# A Nanobody Against the Antiterminator Rof: Residue-Level Design Review

The nanobody reviewed here covers one face of Rof, a transcriptional antiterminator from a Flavobacteriales bacterium, where a helix runs beside a strand. Every structure and every outcome below was computed by a structure prediction model, and none has been checked at the bench.

Target sequence: MSDYDPIDCSLYDRYEAAATLRQLVELRLTDGTLRTGRIRDLQVRDKVEWMVLDQTPDIRLDMISEMRILM

Starting nanobody sequence: QVQLVESGGGLVQAGGSLRLSCAASGLTVSTSSMGWFRQAPGKEREFVAAILRSGRLIYADSVKGRFTISRDNSKNTQYLQMNSLKPEDTAVYYCAATLFSSRPSPDGGDYWGQGTQVTVSS

Residues are numbered sequentially along each chain, not by an antibody scheme.

The covered surface is mixed. The target's helix offers acidic Asp13 and Glu16 beside small or greasy Ala17, Ala19, Thr20 and Leu21. Arg22 follows in a loop, and Asp41, Leu42 and Gln43 form a strand edge. In the starting model, the binder's CDR1 residue Ser33 hydrogen-bonded to Glu16 and Thr20, and CDR2 residues Arg53 and Arg56 made salt bridges with Glu16 and Asp13. CDR3 covered the strand and Arg22, while framework residues Phe37 and Phe47 lay against Leu21.

## 1. Leu99→His and Phe100→His

This variant put two histidines side by side in CDR3. Predicted affinity decreased, so the working design stayed as it was. Phe100 had been buried against the target's Glu16, Ala19, Asp41 and Leu42, while Leu99 only grazed Arg40 and Asp41. The model could not place the variant confidently. Histidine is more polar than either original residue, which probably suits the greasy part of this site poorly, though the two swaps were not separated.

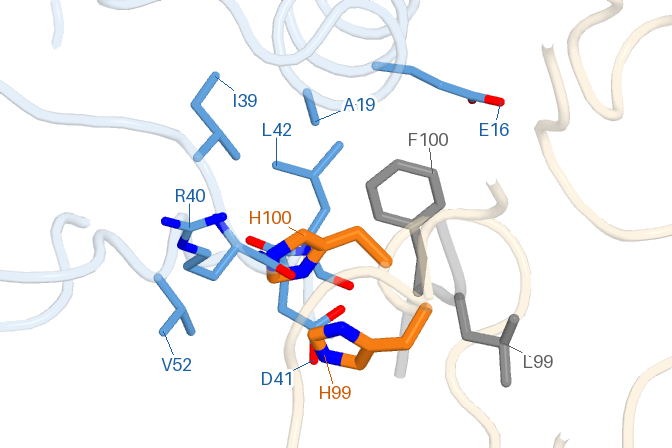
Leu99→His and Phe100→His laid onto the earlier design's pose, near target Glu16, Ala19, Asp41 and Leu42; old side chains are gray, new ones orange and target residues blue. Here and below, any dashes link polar atoms that lie close in one sampled model; only those that persist from model to model count as bonds in the text.

## 2. Leu52→Ile and Ser101→Trp

One swap reshaped a CDR2 side chain and the other greatly enlarged one in CDR3. The pair lowered predicted affinity and was dropped. Leu52 had rested on the target's Ala17 and Thr20; Ser101 had hydrogen-bonded to Asp41 through both backbone and side chain, and touched Gln43. No reliable placement came back for the variant. Tryptophan's bulk may have been hard to fit where serine sat, but the share owed to isoleucine is unknown.

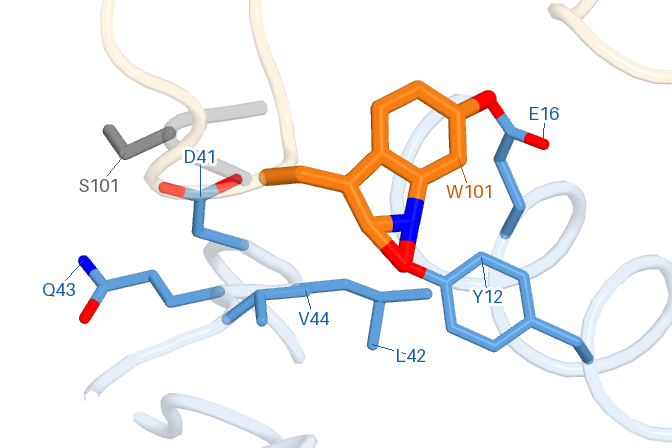
Ser101→Trp beside target Asp41, Leu42 and Gln43.

## 3. Phe100→Tyr

Here a single hydroxyl was added to the CDR3 phenylalanine. Even so, predicted affinity decreased, and Phe100 was kept. Phenylalanine had filled a spot between the target's Glu16, Ala19, Asp41 and Leu42, and the tyrosine version gave no dependable pose. Since the ring was retained, the added polar group is the likely problem.

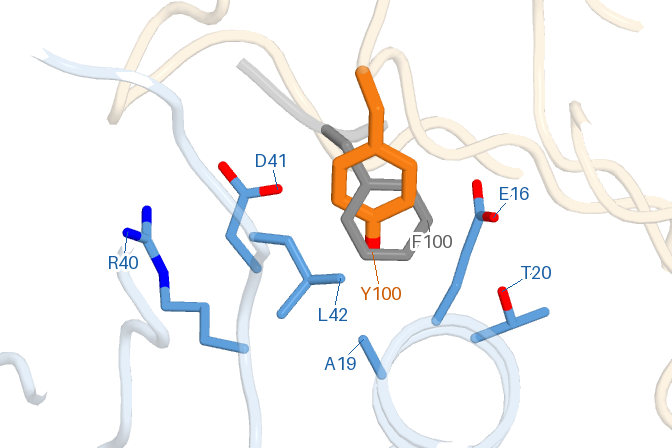
Phe100→Tyr near target Glu16, Ala19, Asp41 and Leu42.

## 4. Thr98→Val and Asp110→Phe

Both swaps replaced a polar CDR3 side chain with a nonpolar one. Predicted affinity increased, and the variant became the working design. Thr98 had hydrogen-bonded to the target's Arg22, and Asp110 had formed salt bridges with Arg22 and Arg40. In the new model Val98 sat against Thr20, and Phe110 against Thr20 and Arg22. The backbone hydrogen bond from Ala97 to Arg22 and Trp112's contact with Arg22 were also lost. Nonpolar contact may have more than repaid those polar losses; which swap mattered more cannot be said.

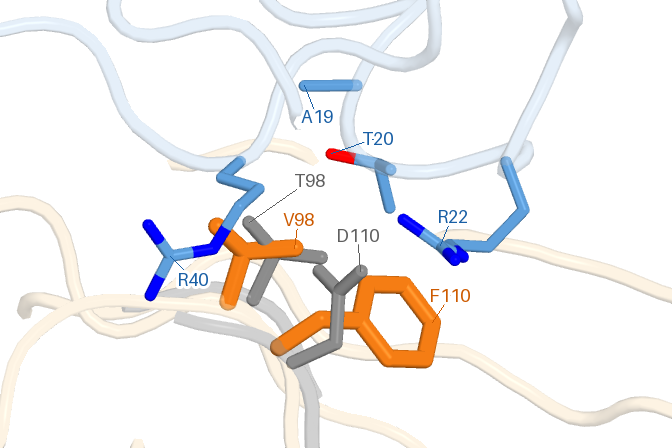
Thr98→Val and Asp110→Phe beside target Thr20, Arg22 and Arg40.

## 5. Ser33→Arg

The small CDR1 serine gave way to a long, positively charged side chain. Predicted affinity decreased sharply, and the swap was rejected. Ser33 had hydrogen-bonded to the target's Glu16 and lain against Thr20; with arginine, the model lost confidence in the binding pose. Opposite charge near Glu16 was evidently not enough, and the likeliest obstacle is size.

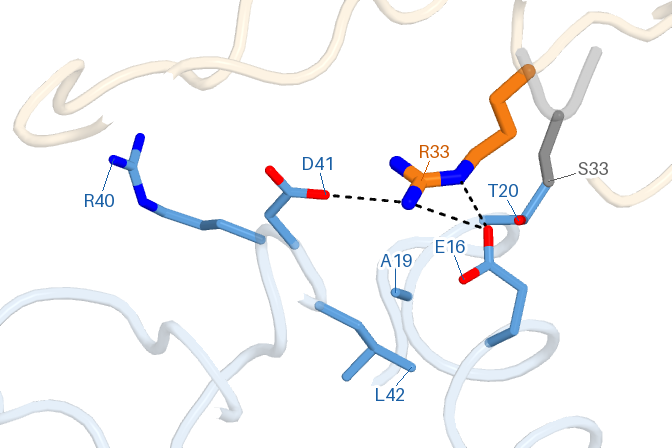
Ser33→Arg near target Glu16, Ala19 and Thr20.

## 6. Arg103→Thr

This variant shortened a charged side chain in CDR3. Predicted affinity was essentially unchanged, and Arg103 stayed in the working design. Before and after, residue 103 made only marginal contact with the target's Gln43. With so little at stake there, losing the positive charge would be expected to matter little.

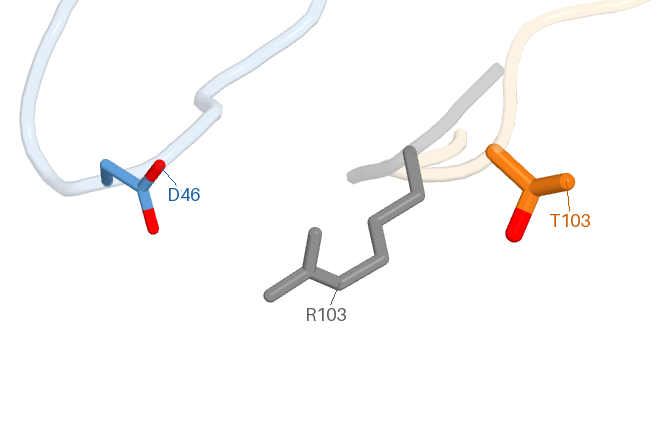
Arg103→Thr, with target Asp46 drawn.

## 7. Ile58→Tyr and Pro104→Ser

A CDR2 isoleucine became an aromatic residue while a CDR3 proline became serine. Predicted affinity increased, and both swaps were carried forward. Ile58 had touched only the target's Leu21, whereas Tyr58 reached Ala17 as well. Pro104 had rested on Arg45, a contact Ser104 did not keep. Elsewhere, Leu52 moved from Thr20 to Asp13, and Arg56 lost its salt bridge with Asp13. Tyrosine's larger surface may explain the gain, but the proline swap was never tested apart from it.

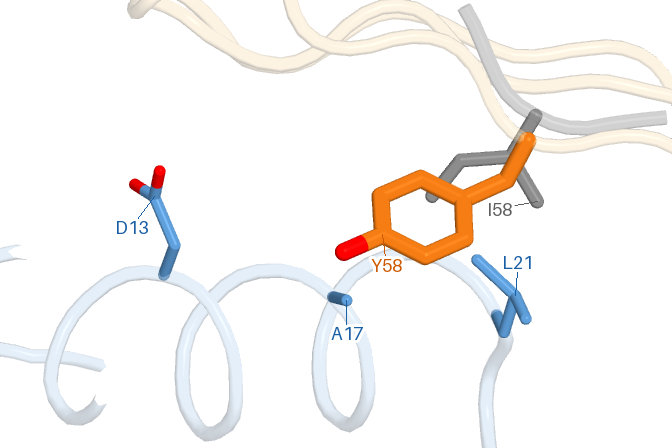
Ile58→Tyr beside target Asp13, Ala17 and Leu21.

## 8. Ser33→Asp and Ser101→Asp

Two serines, one in CDR1 and one in CDR3, were exchanged for aspartates. The result was a large decrease in predicted affinity, and the working design was retained. Ser33 had hydrogen-bonded to the target's Glu16 and Thr20, and Ser101 to Asp41. The variant had no trustworthy pose. Each aspartate placed negative charge near an acidic target residue, so repulsion is a reasonable inference for the pair.

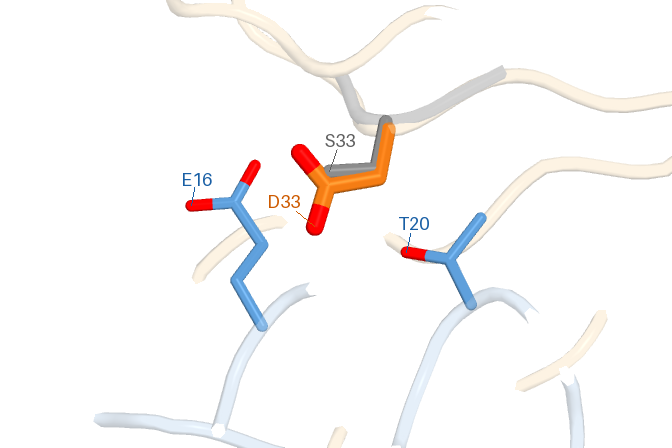
Ser33→Asp laid onto the earlier design's pose, near target Glu16 and Thr20.

## 9. Ser54→Asn and Gly108→Leu

This variant lengthened a polar CDR2 side chain and gave a CDR3 glycine a bulky one. Predicted affinity fell steeply, so neither swap was kept. Yet Asn54 preserved the hydrogen bond to the target's Asp13, and Leu108 merely skimmed Arg40 and Asp41. The visible losses were elsewhere: Ser33's hydrogen bond to Thr20, Arg53's backbone hydrogen bond to Glu16 and Leu52's contact with Asp13. Leu52 and Phe100 gained contacts with Thr20 and Ala19 in return. These shifts do not clearly account for so large a drop.

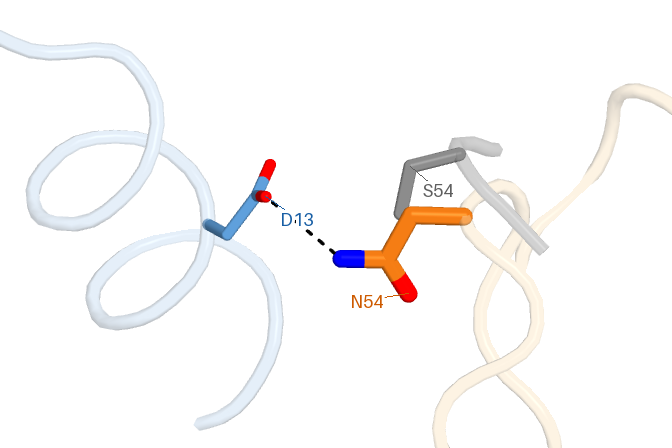
Ser54→Asn beside target Asp13.

## 10. Val98→Ser

The valine introduced earlier in CDR3 was swapped for a smaller, polar residue. Predicted affinity decreased, and Val98 remained. Both side chains touched the target's Thr20, but serine offers less nonpolar surface, a plausible reason for the loss. Ser33 also gave up its hydrogen bond to Thr20, while Ser101 gained a backbone hydrogen bond with Leu42 that did not rescue the variant.

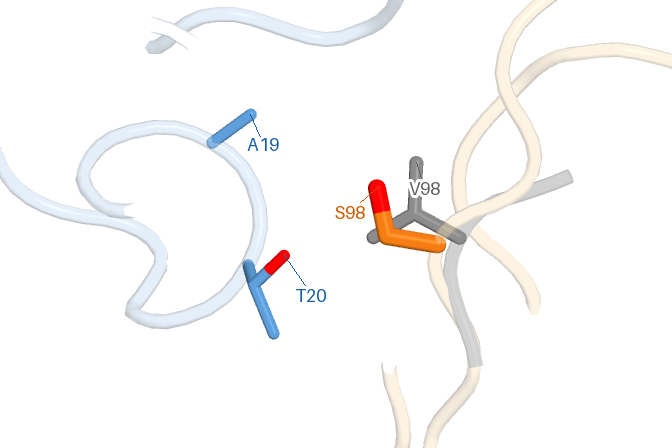
Val98→Ser near target Ala19 and Thr20.

## 11. Ser32→Ala

This swap removed a hydroxyl from CDR1, next to Ser33. Predicted affinity increased, and Ala32 joined the working design. Neither serine nor alanine made a steady contact with the target, so the contacts do not explain the gain. An effect within the nanobody itself is possible, but nothing here shows it.

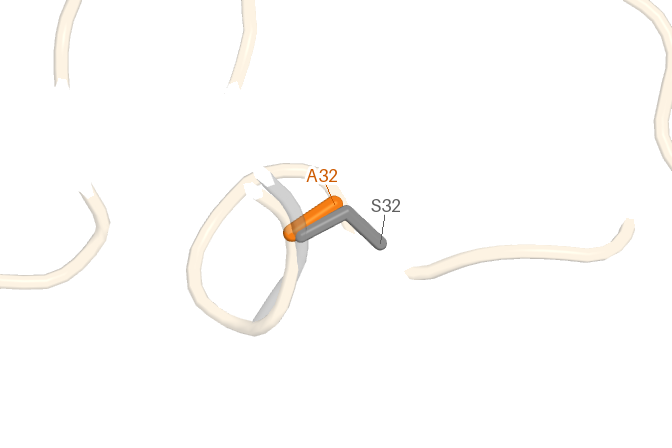
Ser32→Ala, with no target residue close enough to be drawn.

## 12. Tyr58→Trp and Ser101→Leu

A larger aromatic entered CDR2, and a nonpolar side chain replaced serine in CDR3. Predicted affinity decreased, leaving the working design in place. Trp58 kept the contact with the target's Ala17 and added Leu21, and Arg56 regained its salt bridge with Asp13. Leu101 kept the backbone hydrogen bond to Asp41 and the contact with Gln43, but lost the side chain's own hydrogen bond to Asp41. That lost polar contact may have outweighed the gains, although the swaps came together.

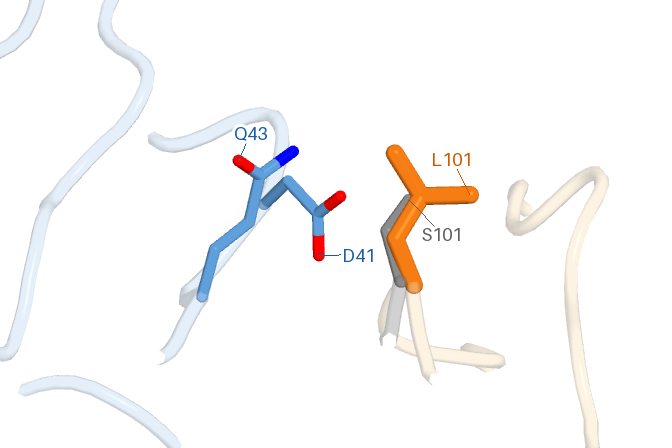
Ser101→Leu beside target Asp41 and Gln43.

## 13. Ser33→Gln and Phe100→Ile

CDR1 received a longer polar side chain, and CDR3 exchanged an aromatic for a branched aliphatic. Predicted affinity decreased by a wide margin, and both swaps were discarded. Ser33 had contacted the target's Glu16 and Thr20; Phe100 had spanned Glu16, Ala19, Asp41 and Leu42. No pose could be trusted for the variant. Extra length at 33 and the missing ring at 100 are both plausible causes, and they cannot be told apart.

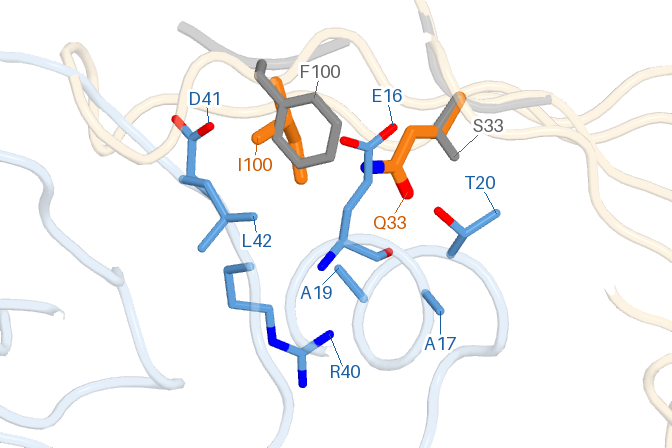
Ser33→Gln and Phe100→Ile laid onto the earlier design's pose, near target Glu16, Thr20, Asp41 and Leu42.

## 14. Ser33→Tyr and Val98→Tyr

Two tyrosines replaced smaller residues in CDR1 and CDR3. Again predicted affinity dropped heavily, and the working design did not change. Ser33 and Val98 had both touched the target's Thr20, so two bulky rings were being added around one small residue. Crowding is the likely reason that the model settled on no clear placement.

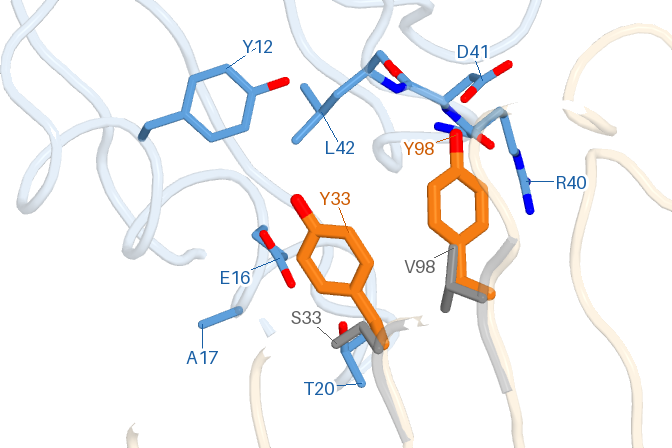
Ser33→Tyr and Val98→Tyr laid onto the earlier design's pose, near target Glu16, Ala17 and Thr20.

## 15. Arg53→Asn

This single swap took the positive charge from a CDR2 residue. Predicted affinity decreased greatly, and Arg53 was retained. The arginine had formed a salt bridge with the target's Glu16, with a backbone hydrogen bond to the same residue. Asparagine is neutral and shorter, so it cannot replace that salt bridge, and the modelled pose became unreliable.

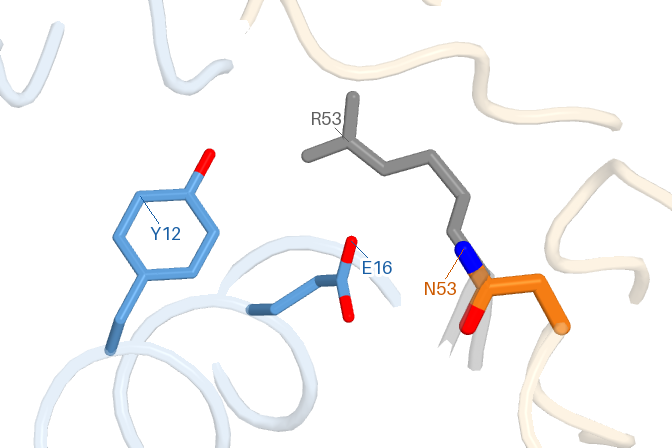
Arg53→Asn near target Tyr12 and Glu16.

## 16. Leu52→Ser and Phe100→Ile

Both swaps trimmed nonpolar surface, one in CDR2 and one in CDR3. A marked fall in predicted affinity followed, and neither was adopted. Leu52 had lain along the target's Asp13, Glu16 and Ala17, with Phe100 covering Ala19 and Leu42 among others. The variant's pose was uncertain. Reduced nonpolar contact is the probable cause, without a way to divide it between the two.

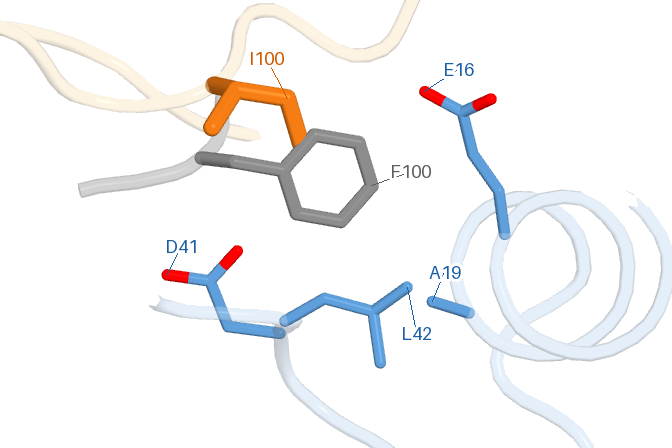
Phe100→Ile near target Glu16, Ala19, Asp41 and Leu42.

## 17. Leu99→Tyr and Phe100→Val

Neighbouring CDR3 residues changed together, one gaining a ring and the other losing it. Predicted affinity decreased strongly, and the working design stood. Tyr99, like Leu99, only brushed the target's Asp41. Val100 kept Leu42 but lost Glu16, Ala19 and Asp41, as expected for a smaller side chain. Hydrogen bonds from Ser33 to Thr20 and from Arg53's backbone to Glu16 also disappeared.

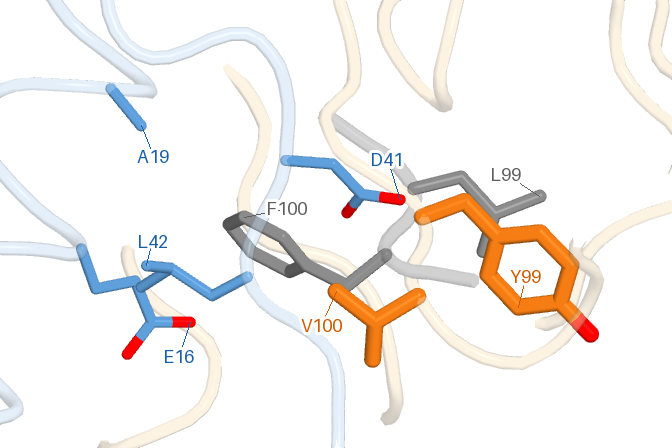
Leu99→Tyr and Phe100→Val near target Glu16, Ala19, Asp41 and Leu42.

## The final design

The overall best was the Ser32→Ala variant, which also carried Thr98→Val, Asp110→Phe, Ile58→Tyr and Pro104→Ser. Its predicted affinity was far higher than that of the starting nanobody, and its interface was modelled with confidence.

Final nanobody sequence: QVQLVESGGGLVQAGGSLRLSCAASGLTVSTASMGWFRQAPGKEREFVAAILRSGRLYYADSVKGRFTISRDNSKNTQYLQMNSLKPEDTAVYYCAAVLFSSRSSPDGGFYWGQGTQVTVSS

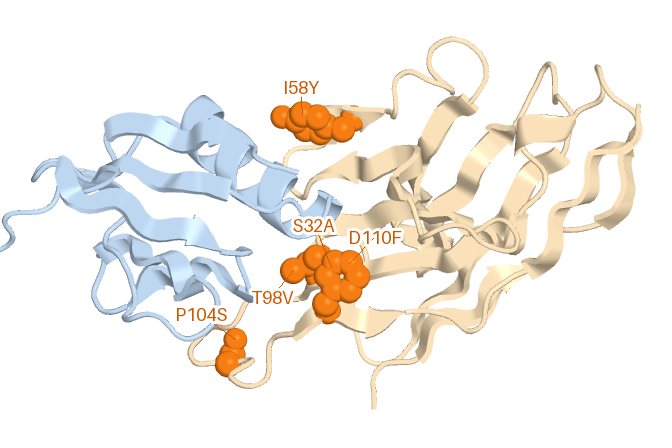
The whole final complex, with the target in pale blue, the binder in pale orange and the side chains that differ from the start as orange spheres.

## What this target wants from a binder

The predictions favor a phenylalanine at binder position 100, set among the target's Glu16, Ala19, Asp41 and Leu42. Tyrosine alone lowered predicted affinity there, and histidine, isoleucine and valine failed in combination with other swaps. Position 53 calls for arginine to pair with Glu16.

Position 33 favors a small serine beside Glu16 and Thr20. Arginine alone was strongly unfavorable, and aspartate, glutamine and tyrosine fared no better in pairs. Serine also looks best at 101, facing Asp41, though every alternative there was tested alongside another swap.

Around Thr20 and Arg22, the predictions favor nonpolar Val98 and Phe110, which arrived together; only valine's advantage over serine was tested alone. Tyr58 and Leu52 appear to suit the helix near Ala17, with less certainty because their swaps were also paired.

What to avoid, then, is bulk at 33, extra polarity or lost ring surface at 100, and loss of positive charge at 53. Position 103 seems tolerant, and the benefit of Ala32 remains unexplained.